# Mutating a minibinder against a Halobacteriovorax GAF domain-containing protein

The target is a GAF domain-containing protein from Halobacteriovorax.

Target sequence: MLAPVLRGGADDRELIYNIEVYKWIIEARNKISKLADWIGIYYKSEYISGEKSSDLLLGPYIGESTDHVKIPISEGLCGLALREERVVNIGDVNEDSRHIACSLKTKSELIIPLKNSYGDSIAELDIDSNMLNAFSKEVEEELKEFCLTFPLK

Starting binder sequence: MTEEEKRRQSMEITPEKEKDIMDLLDIAFDVAKELYENGDKLSKEELQELIELLEREKEEFIKKTGYDPVARNVAIQNVDLVIRALKRKKNQ

The predicted pose of the binder on its target:
């Protein structure tokens, strides 16, 4: 099931951008040999909607549907990555107290901040796996390099 | 191999099948861009031609097999969203 952002009602600019982001996500997913059970984008609200809000808004994703359409930046591993502006790579989410359980199947998670041309974090790539320790340091570094190509609005 | 690992391996995309998916998304992107940039200048007949183009491309794509079902569905759903946007514009 696809992200709510694809359900219509978006203006034509958002439609174009979402297609571009989906192409990018498919490419990102292929680079990790399908270790991702869920892979998607969370945007800072100001970047994607222009609203001054501390919430992260769910963008395009591939995987099971989620109720986490809006996440306060103060919460969870997704918030942590953007607050601290660093990659968060957790080999076992059940051993990390900062993790908010989104799916009972998720065992590891990789979150990479996405930056604009000024170096400001405007979004993040969030990847969940049902395997422990799915994201090696080599995979992390490859994806970090790929994230430099993230399409900006 | 576990059942999960077998499932993941069977879903691997080959370069040819990835290209087919990306080609369909490129067509959807190009049509969406035309709608965004020139939608107010397009006649109802021109909008209908774009709808039929996308419907035809989707039909040809659906006939092919062996794709990763998740990536396949992403491509189809994006085409459907652009078709809906064209139909909304045509009916204004």
């Amino acid at each position: 099931m696809l992200a709510p952002v694809l359900r219509g009602g978006a203006d034509d600019r958002e439609l174009i951008y979402n297609i571009e982001v989906y192409k990018w996500i498919i490419e990102a997913r292929n680079k990790i040999s399908k270790l991702a059970d869920w892979i998607g984008i969370y945007y800072k609200s100001e970047y994607i909607s222009g609203e001054k809000s501390s919430d992260l808004l769910l963008g395009p994703y591939i995987g099971e549907s989620t109720d986490h359409v809006k996440i306060p930046i103060s919460e969870g591993l997704c918030g942590l990555a953007l607050r601290e502006e660093r990659v968060v790579n957790i080999g076992d989410v059940n051993e990390d107290s900062r993790h908010i359980a989104c799916s009972l199947k998720t065992k590891s998670e990789l979150i990479i901040p996405l930056k604009n041309s000024y170096g400001d974090s405007i979004a993040e790539l969030d990847i969940d796996s049902n395997m422990l320790n799915a994201f090696s340091k080599e995979v992390e570094e490859e994806l970090k390099e790929f994230c430099l190509t993230f399409p900006l609005k | 191999m576990t059942e999960e690992e077998k499932r993941r391996q069977s879903m691997e995309i080959t370069p040819e099948k990835e290209k087919d998916i990306m080609d369909l998304l490129d067509i959807a992107f190009d049509v969406a861009k035309e709608l965004y940039e020139n939608g107010d200048k397009l006649s109802k007949e021109e909008l209908q031609e774009l709808i039929e183009l996308l419907e035809r491309e989707k039909e040809e794509f659906i006939k092919k097999t062996g794709y990763d079902p998740v990536a396949r569905n992403v491509a189809i759903q994006n085409v459907d969203l652009v078709i809906r946007a064209l139909k909304r514009k045509k009916n204004q």

All structures and binding outcomes here are computed predictions, not measurements.

## Leu35Phe

Leu35, on the binder's helix 2, rests against the target's Asp12. With Leu35Phe in place, predicted binding falls. The phenylalanine meets the same aspartate and finds no other partner, so a rigid aromatic ring may simply be a poor fit beside this carboxylate. The starting design remains the baseline.

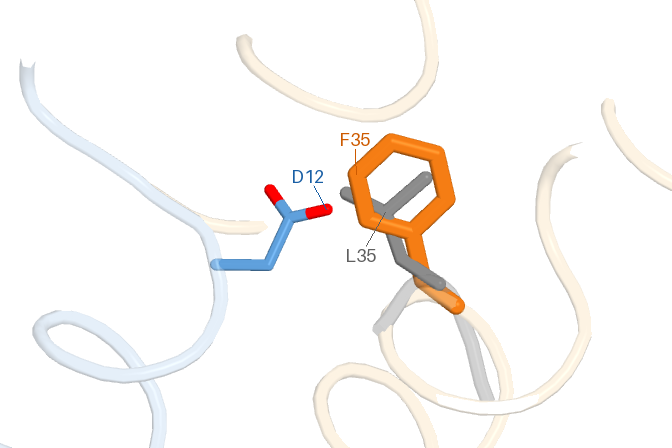
Leu35Phe beside Asp12, with the old side chain in gray, the new one in orange and the target residue in blue. Throughout, dashed lines are the polar contacts of just the one model drawn; the text counts only contacts that most of the models share.

## Asp26Asn

Asp26, also on helix 2, forms a salt bridge with the target's Lys23. For Asp26Asn, the computed verdict is unfavorable. Asparagine still hydrogen-bonds to the lysine and has nearly the same shape, which points to the negative charge as what matters. Asp26 stays.

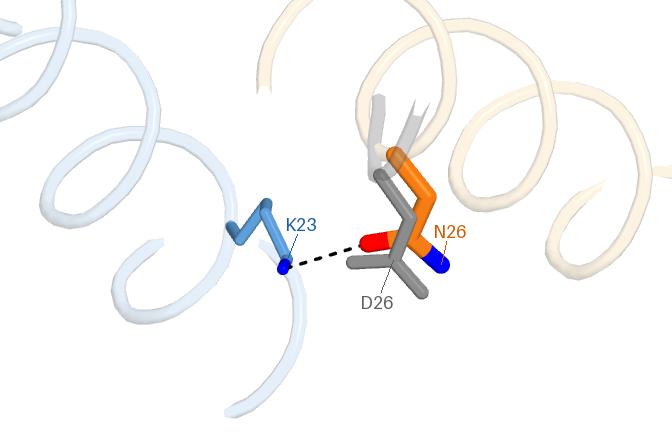
Asp26Asn beside the target's Lys23.

## Ile76Lys

Ile76 sits on the binder's helix 4 and has no consistent contact with the target. The predicted verdict with Ile76Lys in the binder is improved binding.

The lysine only grazes the target's Ser65, but the binder settles into a different pose. Its Glu4 gains a hydrogen bond to the target's Asn130, and its Met11 and Val74 gain backbone hydrogen bonds to Arg29 and Tyr22, respectively. In exchange, binder residues Ala32 and Val70 leave the target's Leu15 and Ile62, and binder Asp68 loses its salt bridge to Arg29. The benefit probably comes from this reseating more than from the lysine's own contact. This mutant becomes the baseline.

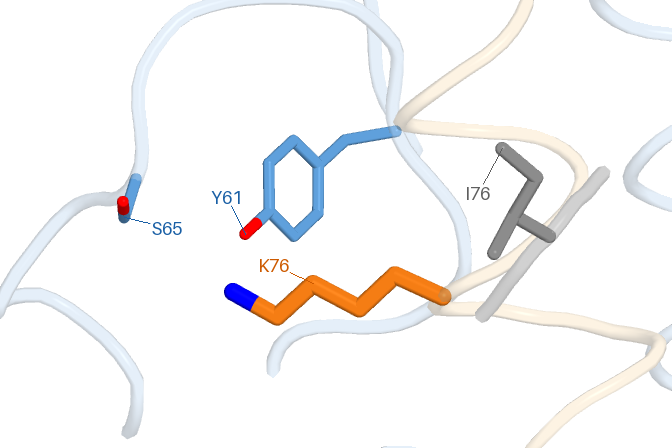
Ile76Lys near the target's Tyr61 and Ser65, with the old binder overlaid on the new pose.

## Val82Met

Val82, further along helix 4, lightly brushes the target's Leu15 and Ile19. Once Val82Met is introduced, the design is predicted to bind more weakly. Methionine makes fuller contact with Leu15, and the binder's Asn73 gains a hydrogen bond to the backbone of target Gly63. However, binder Asn78 comes off Ile19 and binder Val74 loses its bond to Tyr22. The longer side chain may win its contact at its neighbors' expense, and Val82 is retained.

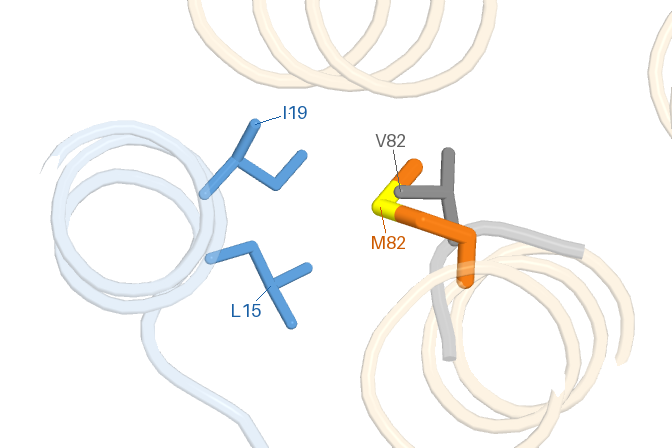
Val82Met with the target's Leu15 and Ile19.

## Arg7Tyr and Gln77Val

Arg7, on the binder's helix 1, forms a salt bridge with the target's Asp37. Gln77, on helix 4, lies against the target's Tyr22 and Tyr61, hydrogen-bonds to the Tyr61 backbone and makes a backbone hydrogen bond with Asn18. With Arg7Tyr and Gln77Val in place, modelled binding drops.

Tyr7 hardly reaches Asp37, and Val77 trades all the glutamine's contacts for packing against the target's Leu2. The bond from binder Val74 to Tyr22 also goes. Either mutation could be responsible, and neither is kept.

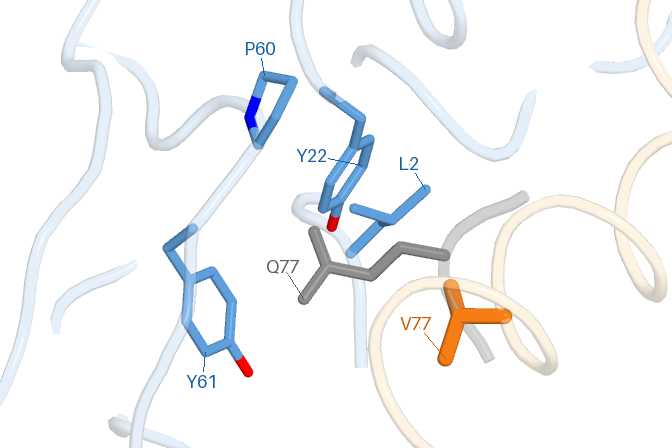
Gln77Val among the target's Leu2, Tyr22, Pro60 and Tyr61.

## Gln77Leu

This mutant changes only Gln77, the binder's partner for target Asn18, Tyr22 and Tyr61. For Gln77Leu, the predicted verdict is strongly unfavorable.

Leucine keeps both tyrosine contacts and the backbone bond with Asn18, and even reaches the target's Leu2, but its side chain cannot hydrogen-bond to the Tyr61 backbone. Elsewhere, binder Phe29 loses contact with target Glu20, and binder Val74 loses its bond to Tyr22. Both leucine and valine lack the glutamine's amide, suggesting that this site needs a polar bond as well as packing. Gln77 stays.

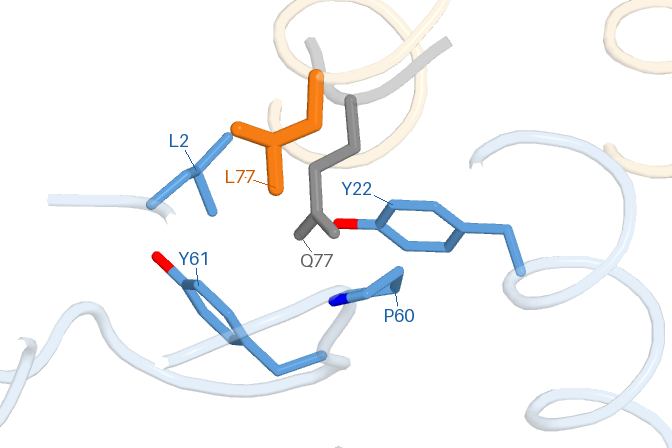
Gln77Leu among the target's Leu2, Tyr22, Pro60 and Tyr61.

## Phe29Lys and Leu81Pro

Phe29, on the binder's helix 2, covers the target's Ile16, Ile19 and Glu20. Leu81, on helix 4, skims the target's Val5, Leu15 and Asn18. The computed verdict with Phe29Lys and Leu81Pro in the binder is better binding.

Lys29 preserves the ring's contacts and adds a salt bridge to Glu20, despite lying near the target's positive Lys23. Lysine plausibly suits this spot because its methylenes can cover the isoleucines while its tip reaches the acid. Pro81 only brushes Leu15, and the backbone bonds from binder Val74 and Gln77 to Tyr22 and Asn18 are lost. The salt bridge is an attractive explanation, but proline can reshape a helix, and neither mutation is tested alone. Both enter the baseline.

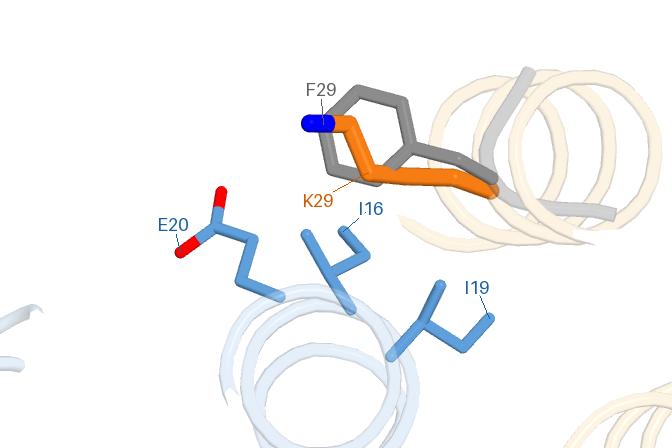
Phe29Lys with the target's Ile16, Ile19 and Glu20.

## Lys33Glu

Lys33, one turn along from the binder's Lys29, leans on the target's Ile16. Once Lys33Glu is introduced, predicted binding is neither tighter nor weaker. Glutamate touches the same isoleucine, and Lys29 no longer sits close to the target's Lys23. The Ile16 contact seems to use the side chain's hydrocarbon stem regardless of charge. The baseline is unchanged.

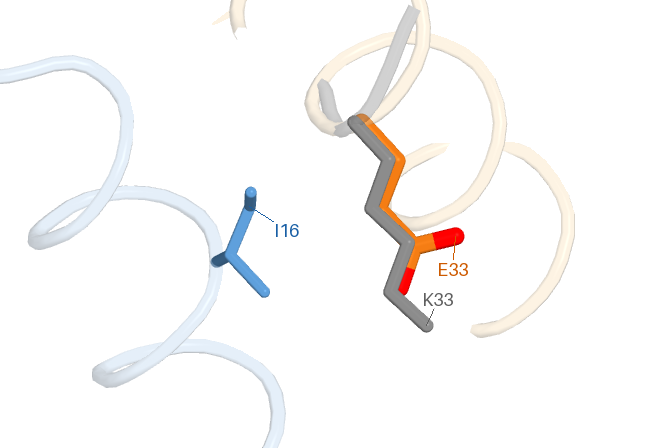
Lys33Glu beside the target's Ile16.

## Glu4Lys and Arg8Glu

On the binder's helix 1, Glu4 hydrogen-bonds to the target's Asn130 and lies near the similarly charged Asp37. Binder Arg8 pairs with that aspartate and rests on the target's Met131. With Glu4Lys and Arg8Glu in place, computed binding stays level.

Neither new residue holds a lasting contact, and the binder's Arg7 loses its bridge to Asp37 too. These interactions apparently contribute little, as is common for salt bridges that compete with water. The pair is not carried forward.

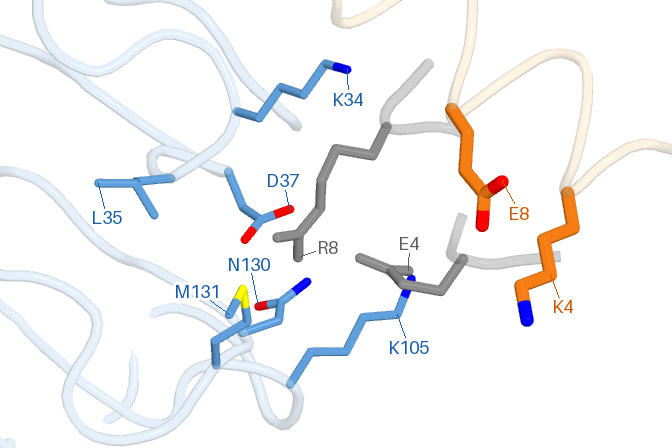
Glu4Lys and Arg8Glu near the target's Asp37, Lys105, Asn130 and Met131.

## Leu35Arg and Arg84Glu

The binder's Leu35 contacts target Asp12, while Arg84 on helix 4 just reaches target Gly8. For Leu35Arg with Arg84Glu, the modelled verdict is neutral. Arg35 keeps the packing and adds a salt bridge to Asp12, but Glu84 has no stable partner and the binder's Tyr36 slips off target Ile16. Gains and losses may cancel, and neither mutation is adopted.

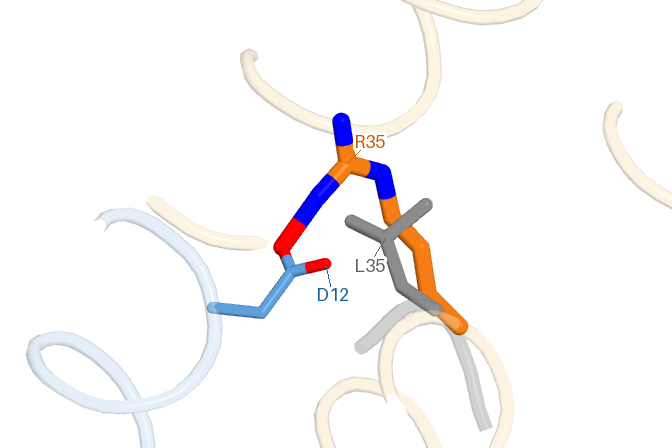
Leu35Arg beside the target's Asp12.

## Arg8Leu

Here the binder's Arg8, which engages target Asp37 and Met131, is changed alone. The predicted verdict with Arg8Leu in the binder is steady binding. Leucine makes only glancing contact with Asp37, which again suggests that the salt bridge is dispensable. The baseline keeps Arg8.

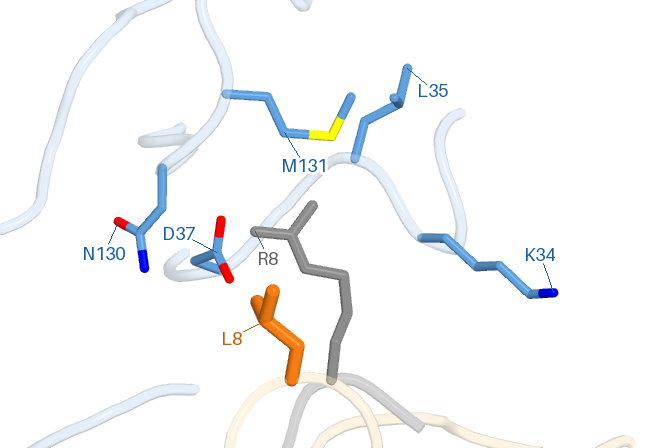
Arg8Leu near the target's Lys34, Asp37, Asn130 and Met131.

## Lys33Met

This mutant returns to the binder's Lys33 and its contact with target Ile16. Once Lys33Met is introduced, the design is expected to bind about as tightly as before. Methionine keeps that contact, while binder Arg7 loses its bridge to target Asp37 and binder Lys29 is no longer near target Lys23. Positive, negative and uncharged side chains fare alike here, so a flexible stem may be enough. Lys33 stays.

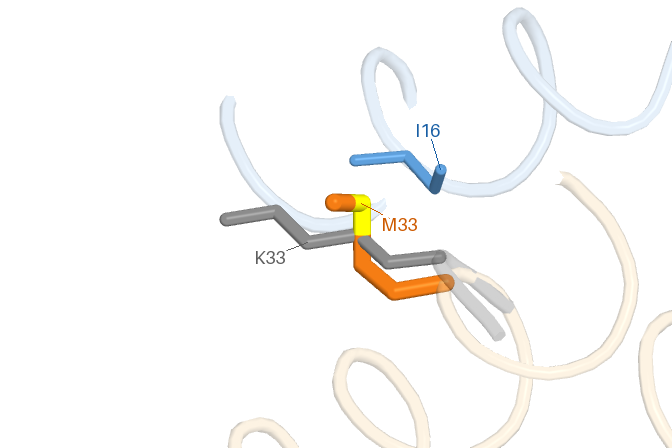
Lys33Met beside the target's Ile16.

## Arg8Leu and Glu18Arg

The binder's Arg8, partner of target Asp37 and Met131, now changes along with Glu18 on helix 2, which touches the target's Ile26 and hydrogen-bonds to Asn30. With Arg8Leu and Glu18Arg in place, predicted binding holds level.

Both new side chains merely skim the target. Meanwhile, binder Ile21 picks up Ile26, binder Val74 regains its bond to target Tyr22, and binder Arg7 is no longer close to the target's positive Lys105. These adjustments may offset the losses. The baseline stands.

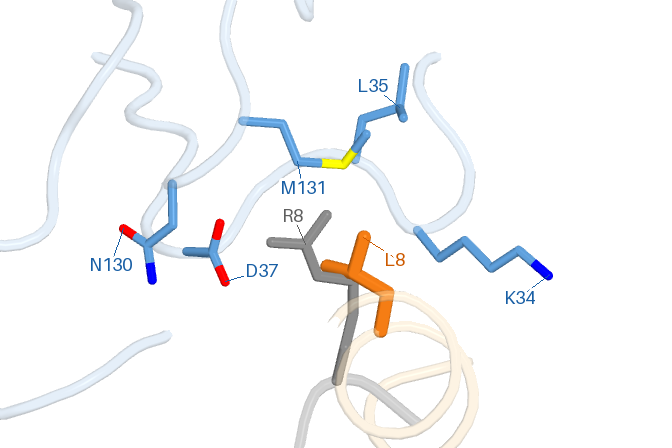
Arg8Leu in the double mutant, near the target's Lys34, Leu35, Asp37 and Met131.

## Glu4Asp

The binder's Glu4 bonds to target Asn130 and sits near Asp37, and this mutation shortens it by one methylene. For Glu4Asp, the computed verdict is neutral. Aspartate makes no persistent contact, while binder Val74 recovers its bond to target Tyr22. As with lysine here, losing the Asn130 bond seems to cost little. Glu4 is retained.

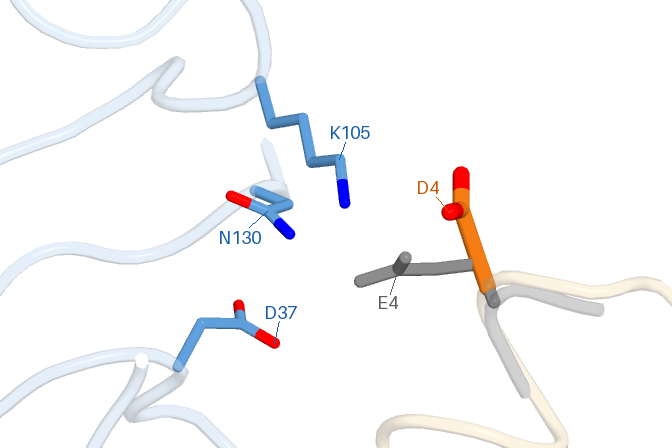
Glu4Asp near the target's Asp37, Lys105 and Asn130.

## Pro69Ile

Pro69, at the start of the binder's helix 4, has no regular partner on the target. The predicted verdict with Pro69Ile in the binder is improved binding.

Isoleucine settles against Gly63 and Glu64 in a target loop. The binder's Asn73 switches its hydrogen bond from target Tyr22 to the Gly63 backbone, its Gln77 regains the backbone bond to Asn18, and its Met11 gains contact with Asp37. Glycine leaves the loop's backbone accessible, and the larger side chain probably fills unused space against it. Removing proline may also let the helix adjust. The mutation is kept.

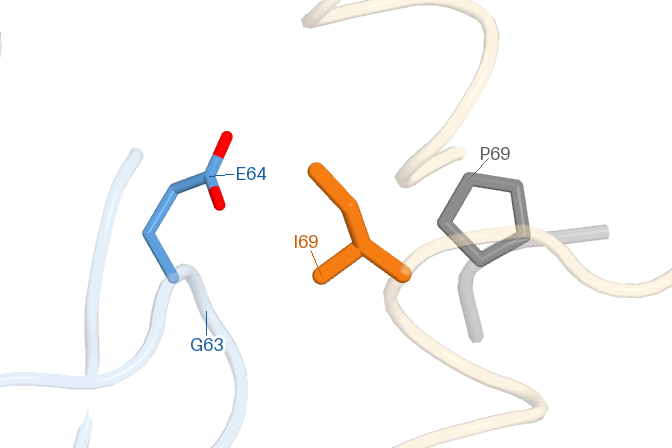
Pro69Ile with the target's Gly63 and Glu64.

## Ile76Lys, Phe29Lys, Leu81Pro and Pro69Ile together

The best design carries these four mutations. It is predicted to bind far better than the starting design, and its interface is modelled with confidence.

Final binder sequence: MTEEEKRRQSMEITPEKEKDIMDLLDIAKDVAKELYENGDKLSKEELQELIELLEREKEEFIKKTGYDIVARNVAKQNVDPVIRALKRKKNQ

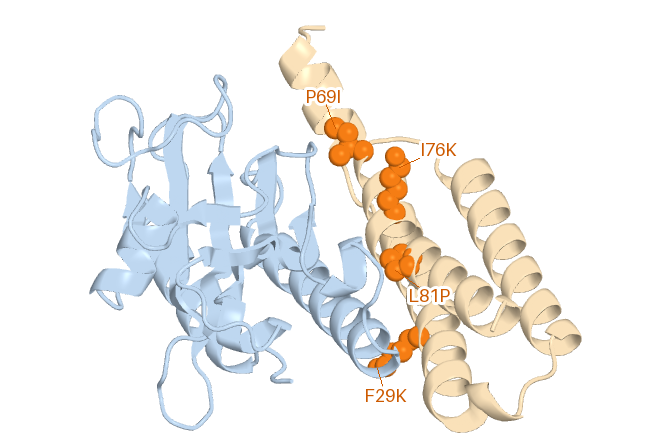
The final complex, with the target in pale blue, the binder in pale orange and the side chains that differ from the start as orange spheres.

The predictions favor a binder that lays helices 2 and 4 against the target helix running from Asp12 to Asn30. On helix 2, Met22, Leu25 and Tyr36 supply packing. An acid is preferred at position 26, opposite the target's Lys23. Lysine at 29 suits the mixed surface of target Ile16, Ile19 and Glu20, although its benefit is seen only together with Pro81.

On helix 4, the models favor glutamine at 77 to both pack against the target's tyrosines and bond to the Tyr61 backbone. They also prefer isoleucine at 69, against the target's Gly63 loop, and lysine at 76, which seems to act through the pose. Binder positions 4, 8 and 33 tolerate quite different side chains.

The substitutions to avoid, on these predictions, are phenylalanine at 35, methionine at 82, a neutral amide at 26 and, above all, a purely hydrophobic side chain at 77.